The target is a bacterial NIPSNAP domain-containing protein, or possibly one domain of it.

Target sequence: MENKVQEILIYKLKENTGHEFHKIMTEESVPLHKRKGLKIIYCAKSLHDVDSYCLIREFDSLEQLERSQEKFYSDDDWVNGPREKIVSLIVSSSRFISKKGFMS

The site lies mainly on helices between Glu66 and Val87, joined by Ile90 in a loop and the strand residues Leu9, Tyr11, Arg57, Ser93 and Arg95. The binder is an antibody Fv.

Starting design: VH: QVQLVESGGGVVQPGRSLRLSCAASGFSLRRADMHWVRQAPGKGLEWVALISRSGDIKYYADSVKGRFTISRDNSKNTVYLQVNTLRAEDTALYYCARSTSDTTYDWFKRVDYWGQGTLVTVSS VL: QSVLTQPPSVSAAPGQMVTISCSGSSSNIGVNYVSWYQHLPGTAPKLLIYDNDKRPSGIPDRFSGSKSGTSVTLGITGLQTGDEADYYCGTWDYKKKQFVFGGGTKLTVL

Backbone model:
Amino acid sequence: MENKVQEILIYKLKENTGHEFHKIMTEESVPLHKRKGLKIIYCAKSLHDVDSYCLIREFDSLEQLERSQEKFYSDDDWVNGPREKIVSLIVSSSRFISKKGFMS
Amino acid sequence: QVQLVESGGGVVQPGRSLRLSCAASGFSLRRADMHWVRQAPGKGLEWVALISRSGDIKYYADSVKGRFTISRDNSKNTVYLQVNTLRAEDTALYYCARSTSDTTYDWFKRVDYWGQGTLVTVSS
Amino acid sequence: QSVLTQPPSVSAAPGQMVTISCSGSSSNIGVNYVSWYQHLPGTAPKLLIYDNDKRPSGIPDRFSGSKSGTSVTLGITGLQTGDEADYYCGTWDYKKKQFVFGGGTKLTVL
């Protein structure tokens, strides 16, 4: 619990792509995170805007977050898997990193 | 103020080795991915190598794979390029360059500062 | 033989406008942010545009960038003789796992 952090991402997606993006997330990206040992806490479209998407991931520390993301995004299973589909739909992102327990 | 100062260039015979250094000041290397980029006489820019800020991820251009090794020593705020088995086509001005971007998906998307370069001449 | 294709040269008179194109593929320009660099002879390359269309502090607004599909364009208006330089596009290629530059474009201000 001590030193654990949660990364909160809000993506703005291309117009009318929120359903497609969520499908790619649930069918490809989330299973890949699990296979690679990354912990997703939450991922969903916003209730008020289907093209606004929230992703929350958890890490042991800021340092472990950086090393884990470097490894994940360089992995051939990401590169040859969902990367192109996911990145092509993201217009912009906002990132907030908090200690674990932010939402409790 | 940010500075990158390359050193270790010189004139060497083919097949020999050099170690290039890039001393950083005005920022911490711990927070930056670092590149080497070279320019041969009369040619364009050619990317050579990248080392991630953690040091765990290294990438190389095809022209230098197996011959060049990038490394970093964050305690000395310095990046290195070991250039082995040098060939005439390795003659170039070698730049060190900094990349500091947010780390969502596209953390290689910009280079925001370049050093002045160190000249390597491979001559028989 | 560059992964990214630029015209080798462009020219125009002072005060005029030029554009410099840079063409790539779906594995580089198509899904990654692109930067532009100005390289004046005898100096280090300088970041001119990042994230396709953003200017760093100190770059005047007569420099602009845009992206369409797998191509990007650098626009320069109000040309000055000090704009004579080589201009490079650069981006990451996620399949090759390499950073790539265009071949460069020499701008001459006549």

Numbering is sequential along each chain; H: and L: mark heavy and light chains, and unprefixed residues are the target's. Each candidate edits the parent, the best design so far. However plausible, all structures and binding effects here are computed rather than measured.

## Edits across both chains

What happens with H:S54T in CDR-H2, L:V31S in CDR-L1 and L:Y94L in CDR-L3? The predicted effect is positive, and this candidate becomes the parent.

Threonine keeps serine's hydrogen bond to Glu70 and, with its extra methyl, extends packing from Arg67 to Glu66 and Glu70. L:Ser31 replaces valine's packing against Glu84 with hydrogen bonds to Glu84 and, through backbone, Arg83. L:Leu94 gives up tyrosine's bond to Glu84 but still rests against Val79 and Arg83. No edit can be credited alone.

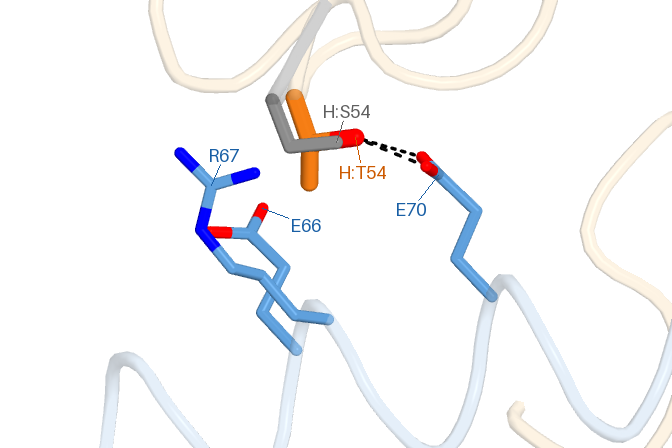
H:S54T beside Glu66, Arg67 and Glu70, with the old side chain gray, the new orange and target residues blue. The close-ups each come from a single predicted structure, whose polar contacts are dashed; the discussion ignores those that don't recur across predictions.

## Serine, glutamate, phenylalanine

How do H:T54S and H:I57E in CDR-H2 fare alongside H:Y105F in CDR-H3? They are predicted to weaken binding greatly.

Serine still bonds to Glu70 but packs only against Arg67. H:Ile57 lay against Glu70; glutamate scarcely reaches it and brings a like charge, a plausible cost. Phenylalanine retains tyrosine's packing on Tyr11, Val87 and Ile90 and adds Tyr73, while neighboring H:Thr104 loses contact with Tyr73 and Arg95.

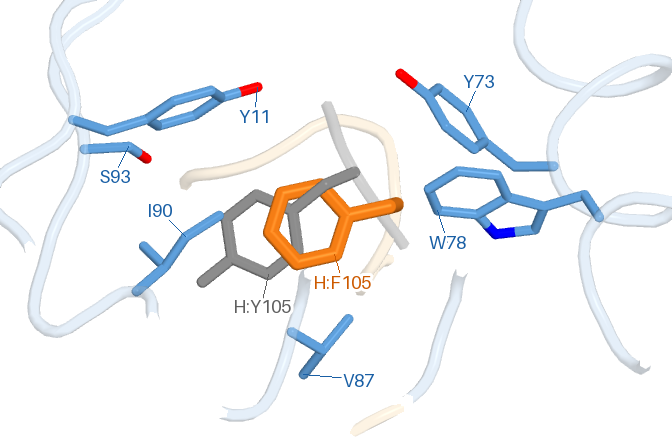
H:Y105F among Tyr11, Tyr73, Val87 and Ile90.

## Changing side-chain sizes

What about H:T54K, H:Y105V and, in CDR-H2, H:Y59S? The predicted effect is strongly negative.

No reliable pose emerges, so the new contacts are unknown. H:Tyr59 only grazed Ser74; likelier costs are replacing the compact threonine and removing the ring that packed against Tyr11, Val87 and Ile90.

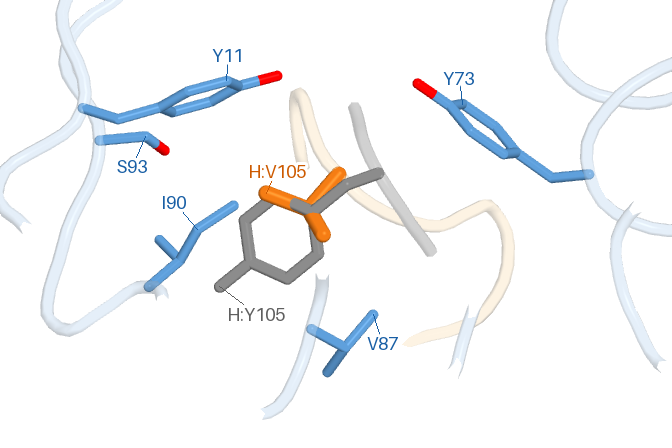
H:Y105V with Tyr11, Tyr73, Val87 and Ile90.

## Glutamine at H:54

What does H:T54Q do alone? It is predicted to weaken binding sharply.

Glutamine packs only against Glu66, losing Arg67 and the hydrogen bond to Glu70, and H:Ser52 stops packing against Glu70. A short hydroxyl side chain apparently fits this helix better than a longer amide.

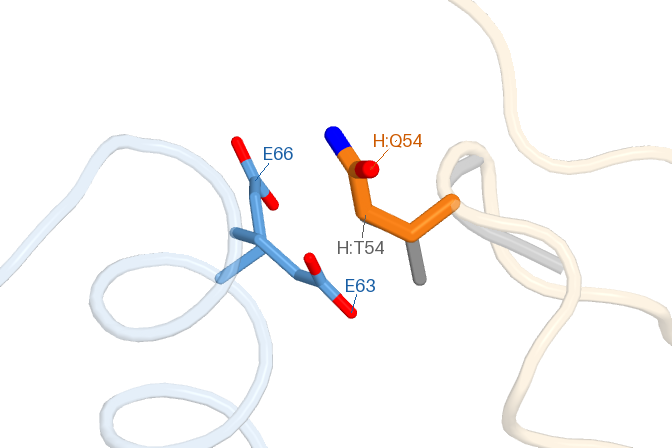
H:T54Q near Glu63 and Glu66, with the old binder overlaid on the new pose.

## Lysine at H:53

Does exchanging positive residues in CDR-H2, with H:R53K, matter? This edit is predicted to strengthen binding, giving a new parent.

Arginine packed against Glu66, whereas lysine merely brushes Glu70. Meanwhile H:Thr103 in CDR-H3 gains packing against Gln69 and Tyr73. The benefit may be indirect, with the slimmer side chain letting that loop settle.

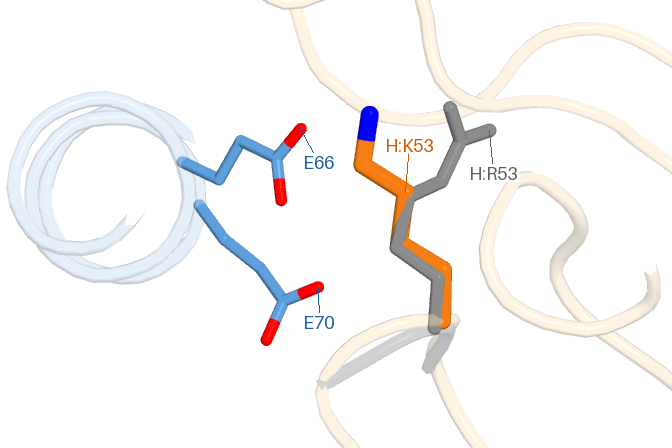
H:R53K beside Glu66 and Glu70.

## Tryptophan at H:105

What follows from a larger ring, H:Y105W? Binding is predicted to weaken.

Tryptophan keeps this parent's contacts with Tyr11, Val87, Ile90 and Ser93 and adds Tyr73. However, H:Thr103 loses its bond to Gln69 and its packing against Gln69 and Tyr73. Extra bulk seems to come at a neighbor's expense.

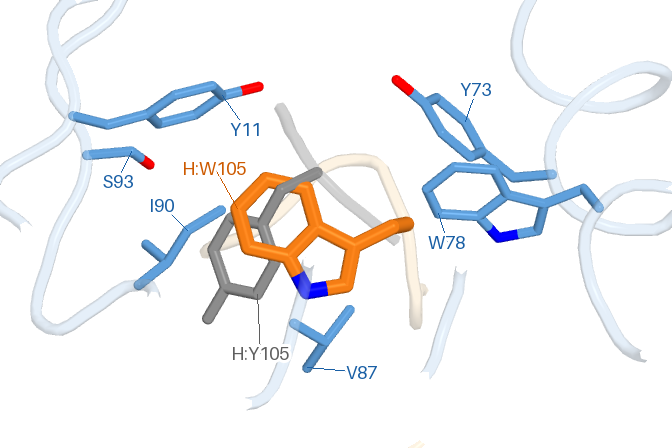
H:Y105W among Tyr11, Tyr73, Val87, Ile90 and Ser93, with the old binder overlaid on the new pose.

## Proline at H:104

How does CDR-H3 respond to H:T104P? The predicted effect is negative.

Threonine packed against Leu9 and Arg95, bonded to Ser93, and made backbone hydrogen bonds with Tyr11, Arg57 and Tyr73. Proline only packs against Leu9 and Tyr73, and H:Thr103 loses its Gln69 and Tyr73 contacts. Lacking both a hydroxyl and a backbone NH, proline probably cannot sustain this network.

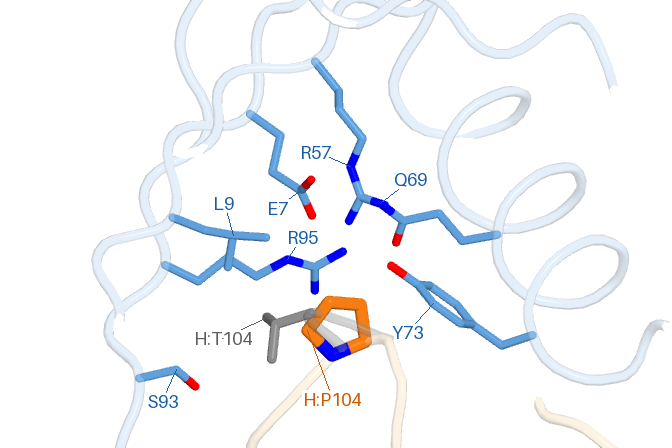
H:T104P with Leu9, Arg57, Tyr73, Ser93 and Arg95.

## Alanine at H:110

And H:R110A, farther along CDR-H3? Here the prediction is weaker binding.

Neither residue steadily contacts the target, yet H:Thr103 loses its bond to Arg95 and H:Tyr105 its packing against Val87. Arginine may support the loop's shape.

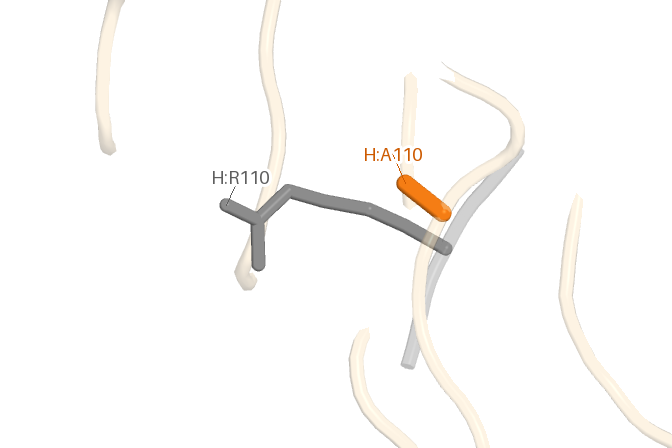
H:R110A, with no target residue close enough to draw.

## Larger relatives

What if H:D56E in CDR-H2 joins H:Y105W and H:F108Y in CDR-H3? Together they are predicted to weaken binding.

Glutamate preserves aspartate's salt bridge to Arg67, adds packing there and no longer sits near Glu70's like charge. H:108 has no steady contact either way. Tryptophan gains Tyr73 but loses Tyr11 and Ser93, and H:Thr103 again parts from Gln69 and Tyr73. Tryptophan was unfavorable alone, so the other edits remain unresolved.

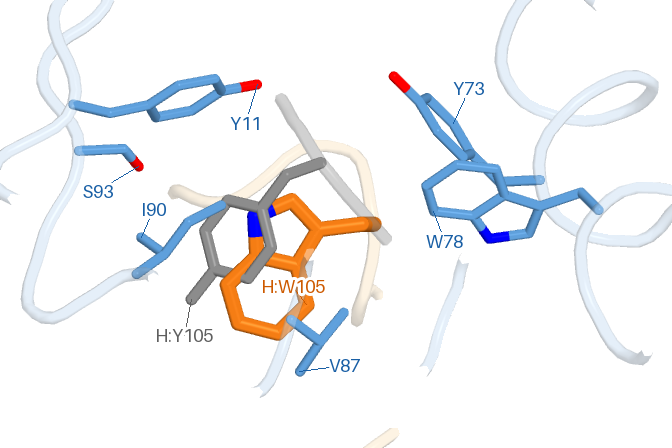
H:Y105W with Tyr11, Tyr73, Val87, Ile90 and Ser93.

## Changing charges

Where do H:D56R, H:D106H in CDR-H3 and L:N32K in CDR-L1 lead? Their predicted effect is heavily negative.

The candidate cannot be placed with confidence. In the parent, H:Asp56 forms a salt bridge with Arg67, H:Asp106 forms one with Arg83, and L:Asn32 hydrogen-bonds to Arg83. Removing the acids and adding positive charge opposite arginines probably turns attraction into repulsion.

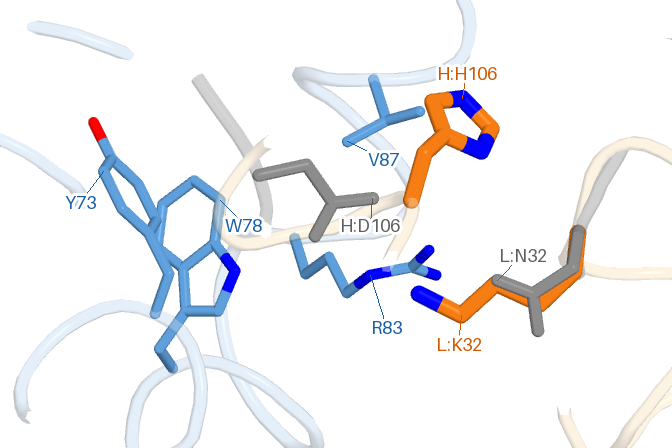
H:D106H and L:N32K near Arg83 and Val87, with the candidate overlaid on the parent's pose.

## An amide and aromatic rings

How about H:K53Q, H:D106W and L:L94F? Binding is predicted to weaken substantially.

The pose shifts. Tryptophan lies against Gln69 and Tyr73, which H:Thr103 loses, and aspartate's Arg83 salt bridge and Val87 packing disappear. Glutamine, like lysine, makes only glancing contact, while phenylalanine trades Val79 for Glu84. The missing salt bridge is a plausible cause, though not isolated.

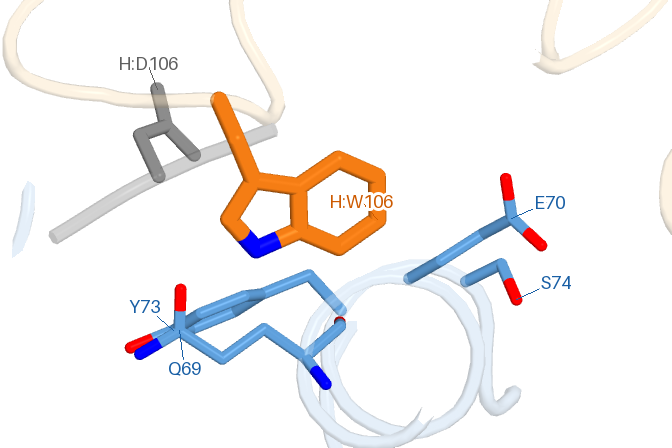
H:D106W near Gln69, Glu70, Tyr73 and Ser74, with the old binder overlaid on the new pose.

## Asparagine at H:109

What comes of H:K109N in CDR-H3? Its predicted effect is negative.

Neither side chain holds a target contact. H:Thr104 gains packing against Tyr73 and H:Tyr105 a backbone bond to Arg83, but H:Thr103 loses Gln69 and Tyr73. The edit probably acts through loop conformation.

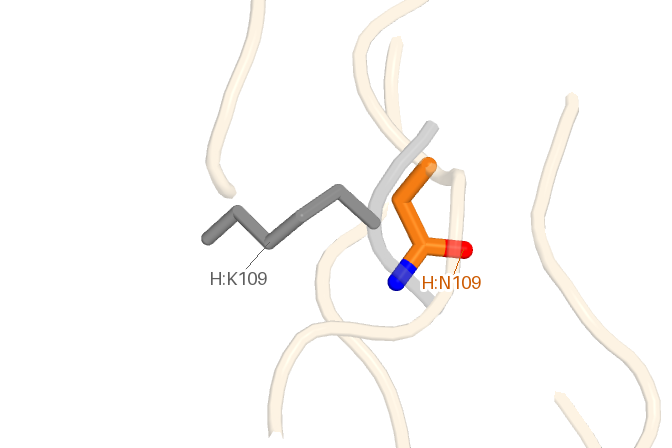
H:K109N, with no target residue near enough to draw.

## Methyls and hydroxyls

What do H:T104S, H:Y105F and L:L94Y do together? The candidate is predicted to weaken binding.

Phenylalanine keeps tyrosine's packing partners, and L:Tyr94 restores the bond to Glu84. Serine retains much of threonine's network but loses Arg95 packing and the backbone bond to Tyr73. The missing methyl may matter, although the combination leaves that uncertain.

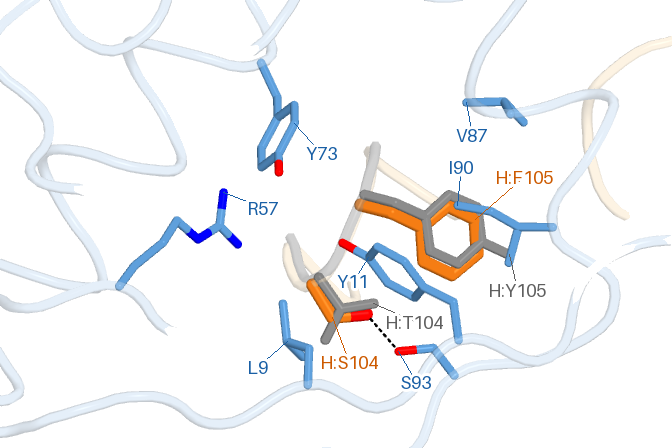
H:T104S and H:Y105F among Leu9, Tyr11, Arg57, Tyr73, Val87, Ile90 and Ser93.

## Both CDR3 loops

What is the result of H:T103K, H:Y105T and L:K97N? The predicted effect is negative, and large.

H:Thr103 bonded to Arg57, Gln69 and Arg95; lysine, long and positive, finds no steady contact, perhaps repelled by the arginines. H:Thr105 just skims Ile90 where tyrosine packed broadly, and H:Thr104 loses its bonds to Tyr11 and Ser93. Asparagine also forfeits L:Lys97's salt bridge to Asp76. Any of these could contribute.

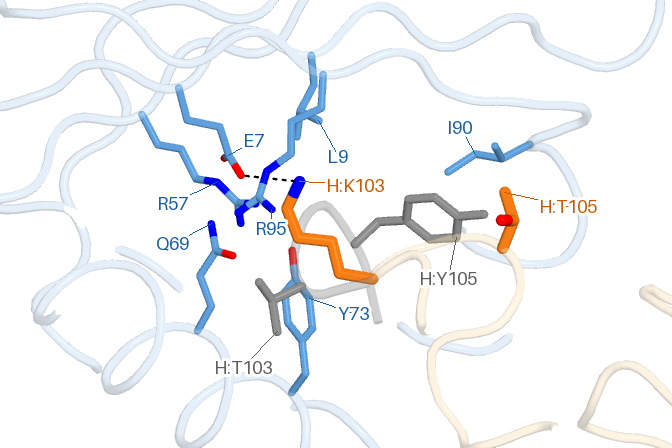
H:Y105T and H:T103K near Arg57, Gln69, Tyr73, Ile90 and Arg95, with the old binder overlaid on the new pose.

## Small neutral residues

How does the design take H:S52N and H:D56T in CDR-H2, with L:S31G? These edits are predicted to weaken binding markedly.

The binder shifts, and H:52 and H:54 now bond to Glu66 instead of Glu70. H:Thr56 bonds to Glu66 and, through backbone, Arg67, but the salt bridge is gone. Glycine keeps serine's backbone bond to Arg83. The new hydrogen bonds apparently cannot replace the original arrangement.

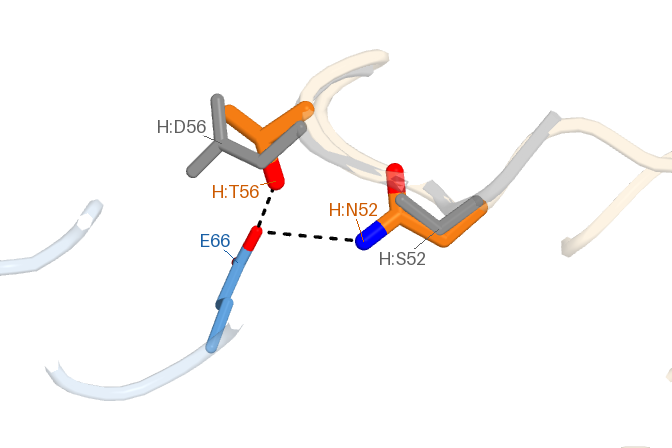
H:D56T and H:S52N near Glu66, with the old binder overlaid on the new pose.

## What this target wants

The best design carries H:R53K, H:S54T, L:V31S and L:Y94L. It has a confidently modelled interface and is predicted to bind far better than the start.

Final design: VH: QVQLVESGGGVVQPGRSLRLSCAASGFSLRRADMHWVRQAPGKGLEWVALISKTGDIKYYADSVKGRFTISRDNSKNTVYLQVNTLRAEDTALYYCARSTSDTTYDWFKRVDYWGQGTLVTVSS VL: QSVLTQPPSVSAAPGQMVTISCSGSSSNIGSNYVSWYQHLPGTAPKLLIYDNDKRPSGIPDRFSGSKSGTSVTLGITGLQTGDEADYYCGTWDLKKKQFVFGGGTKLTVL

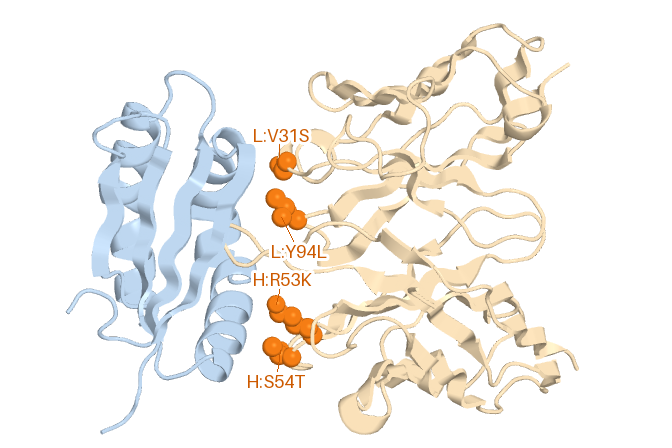
The final complex, target pale blue and binder pale orange, with side chains changed from the start as orange spheres.

In CDR-H3, the predictions favor threonines at H:103 and H:104, bonding to the strands and nearby helix, and tyrosine at H:105 against Tyr11, Val87 and Ile90. In CDR-H2, they favor short hydroxyl side chains at H:52 and H:54 for Glu70, isoleucine at H:57, and lysine over arginine at H:53.

Complementary charges also appear favored, though tested only in combinations: acids at H:56 and H:106 for Arg67 and Arg83, and L:Lys97 for Asp76. The light chain adds small polar residues at L:31 and L:32 beside Arg83, and leucine at L:94 against Val79.

The predictions argue against long side chains at H:54, proline at H:104, tryptophan or small residues at H:105, and positive charges facing the target's arginines. They also favor keeping H:Lys109 and H:Arg110, which seem to shape the contacting loop without steadily touching the target.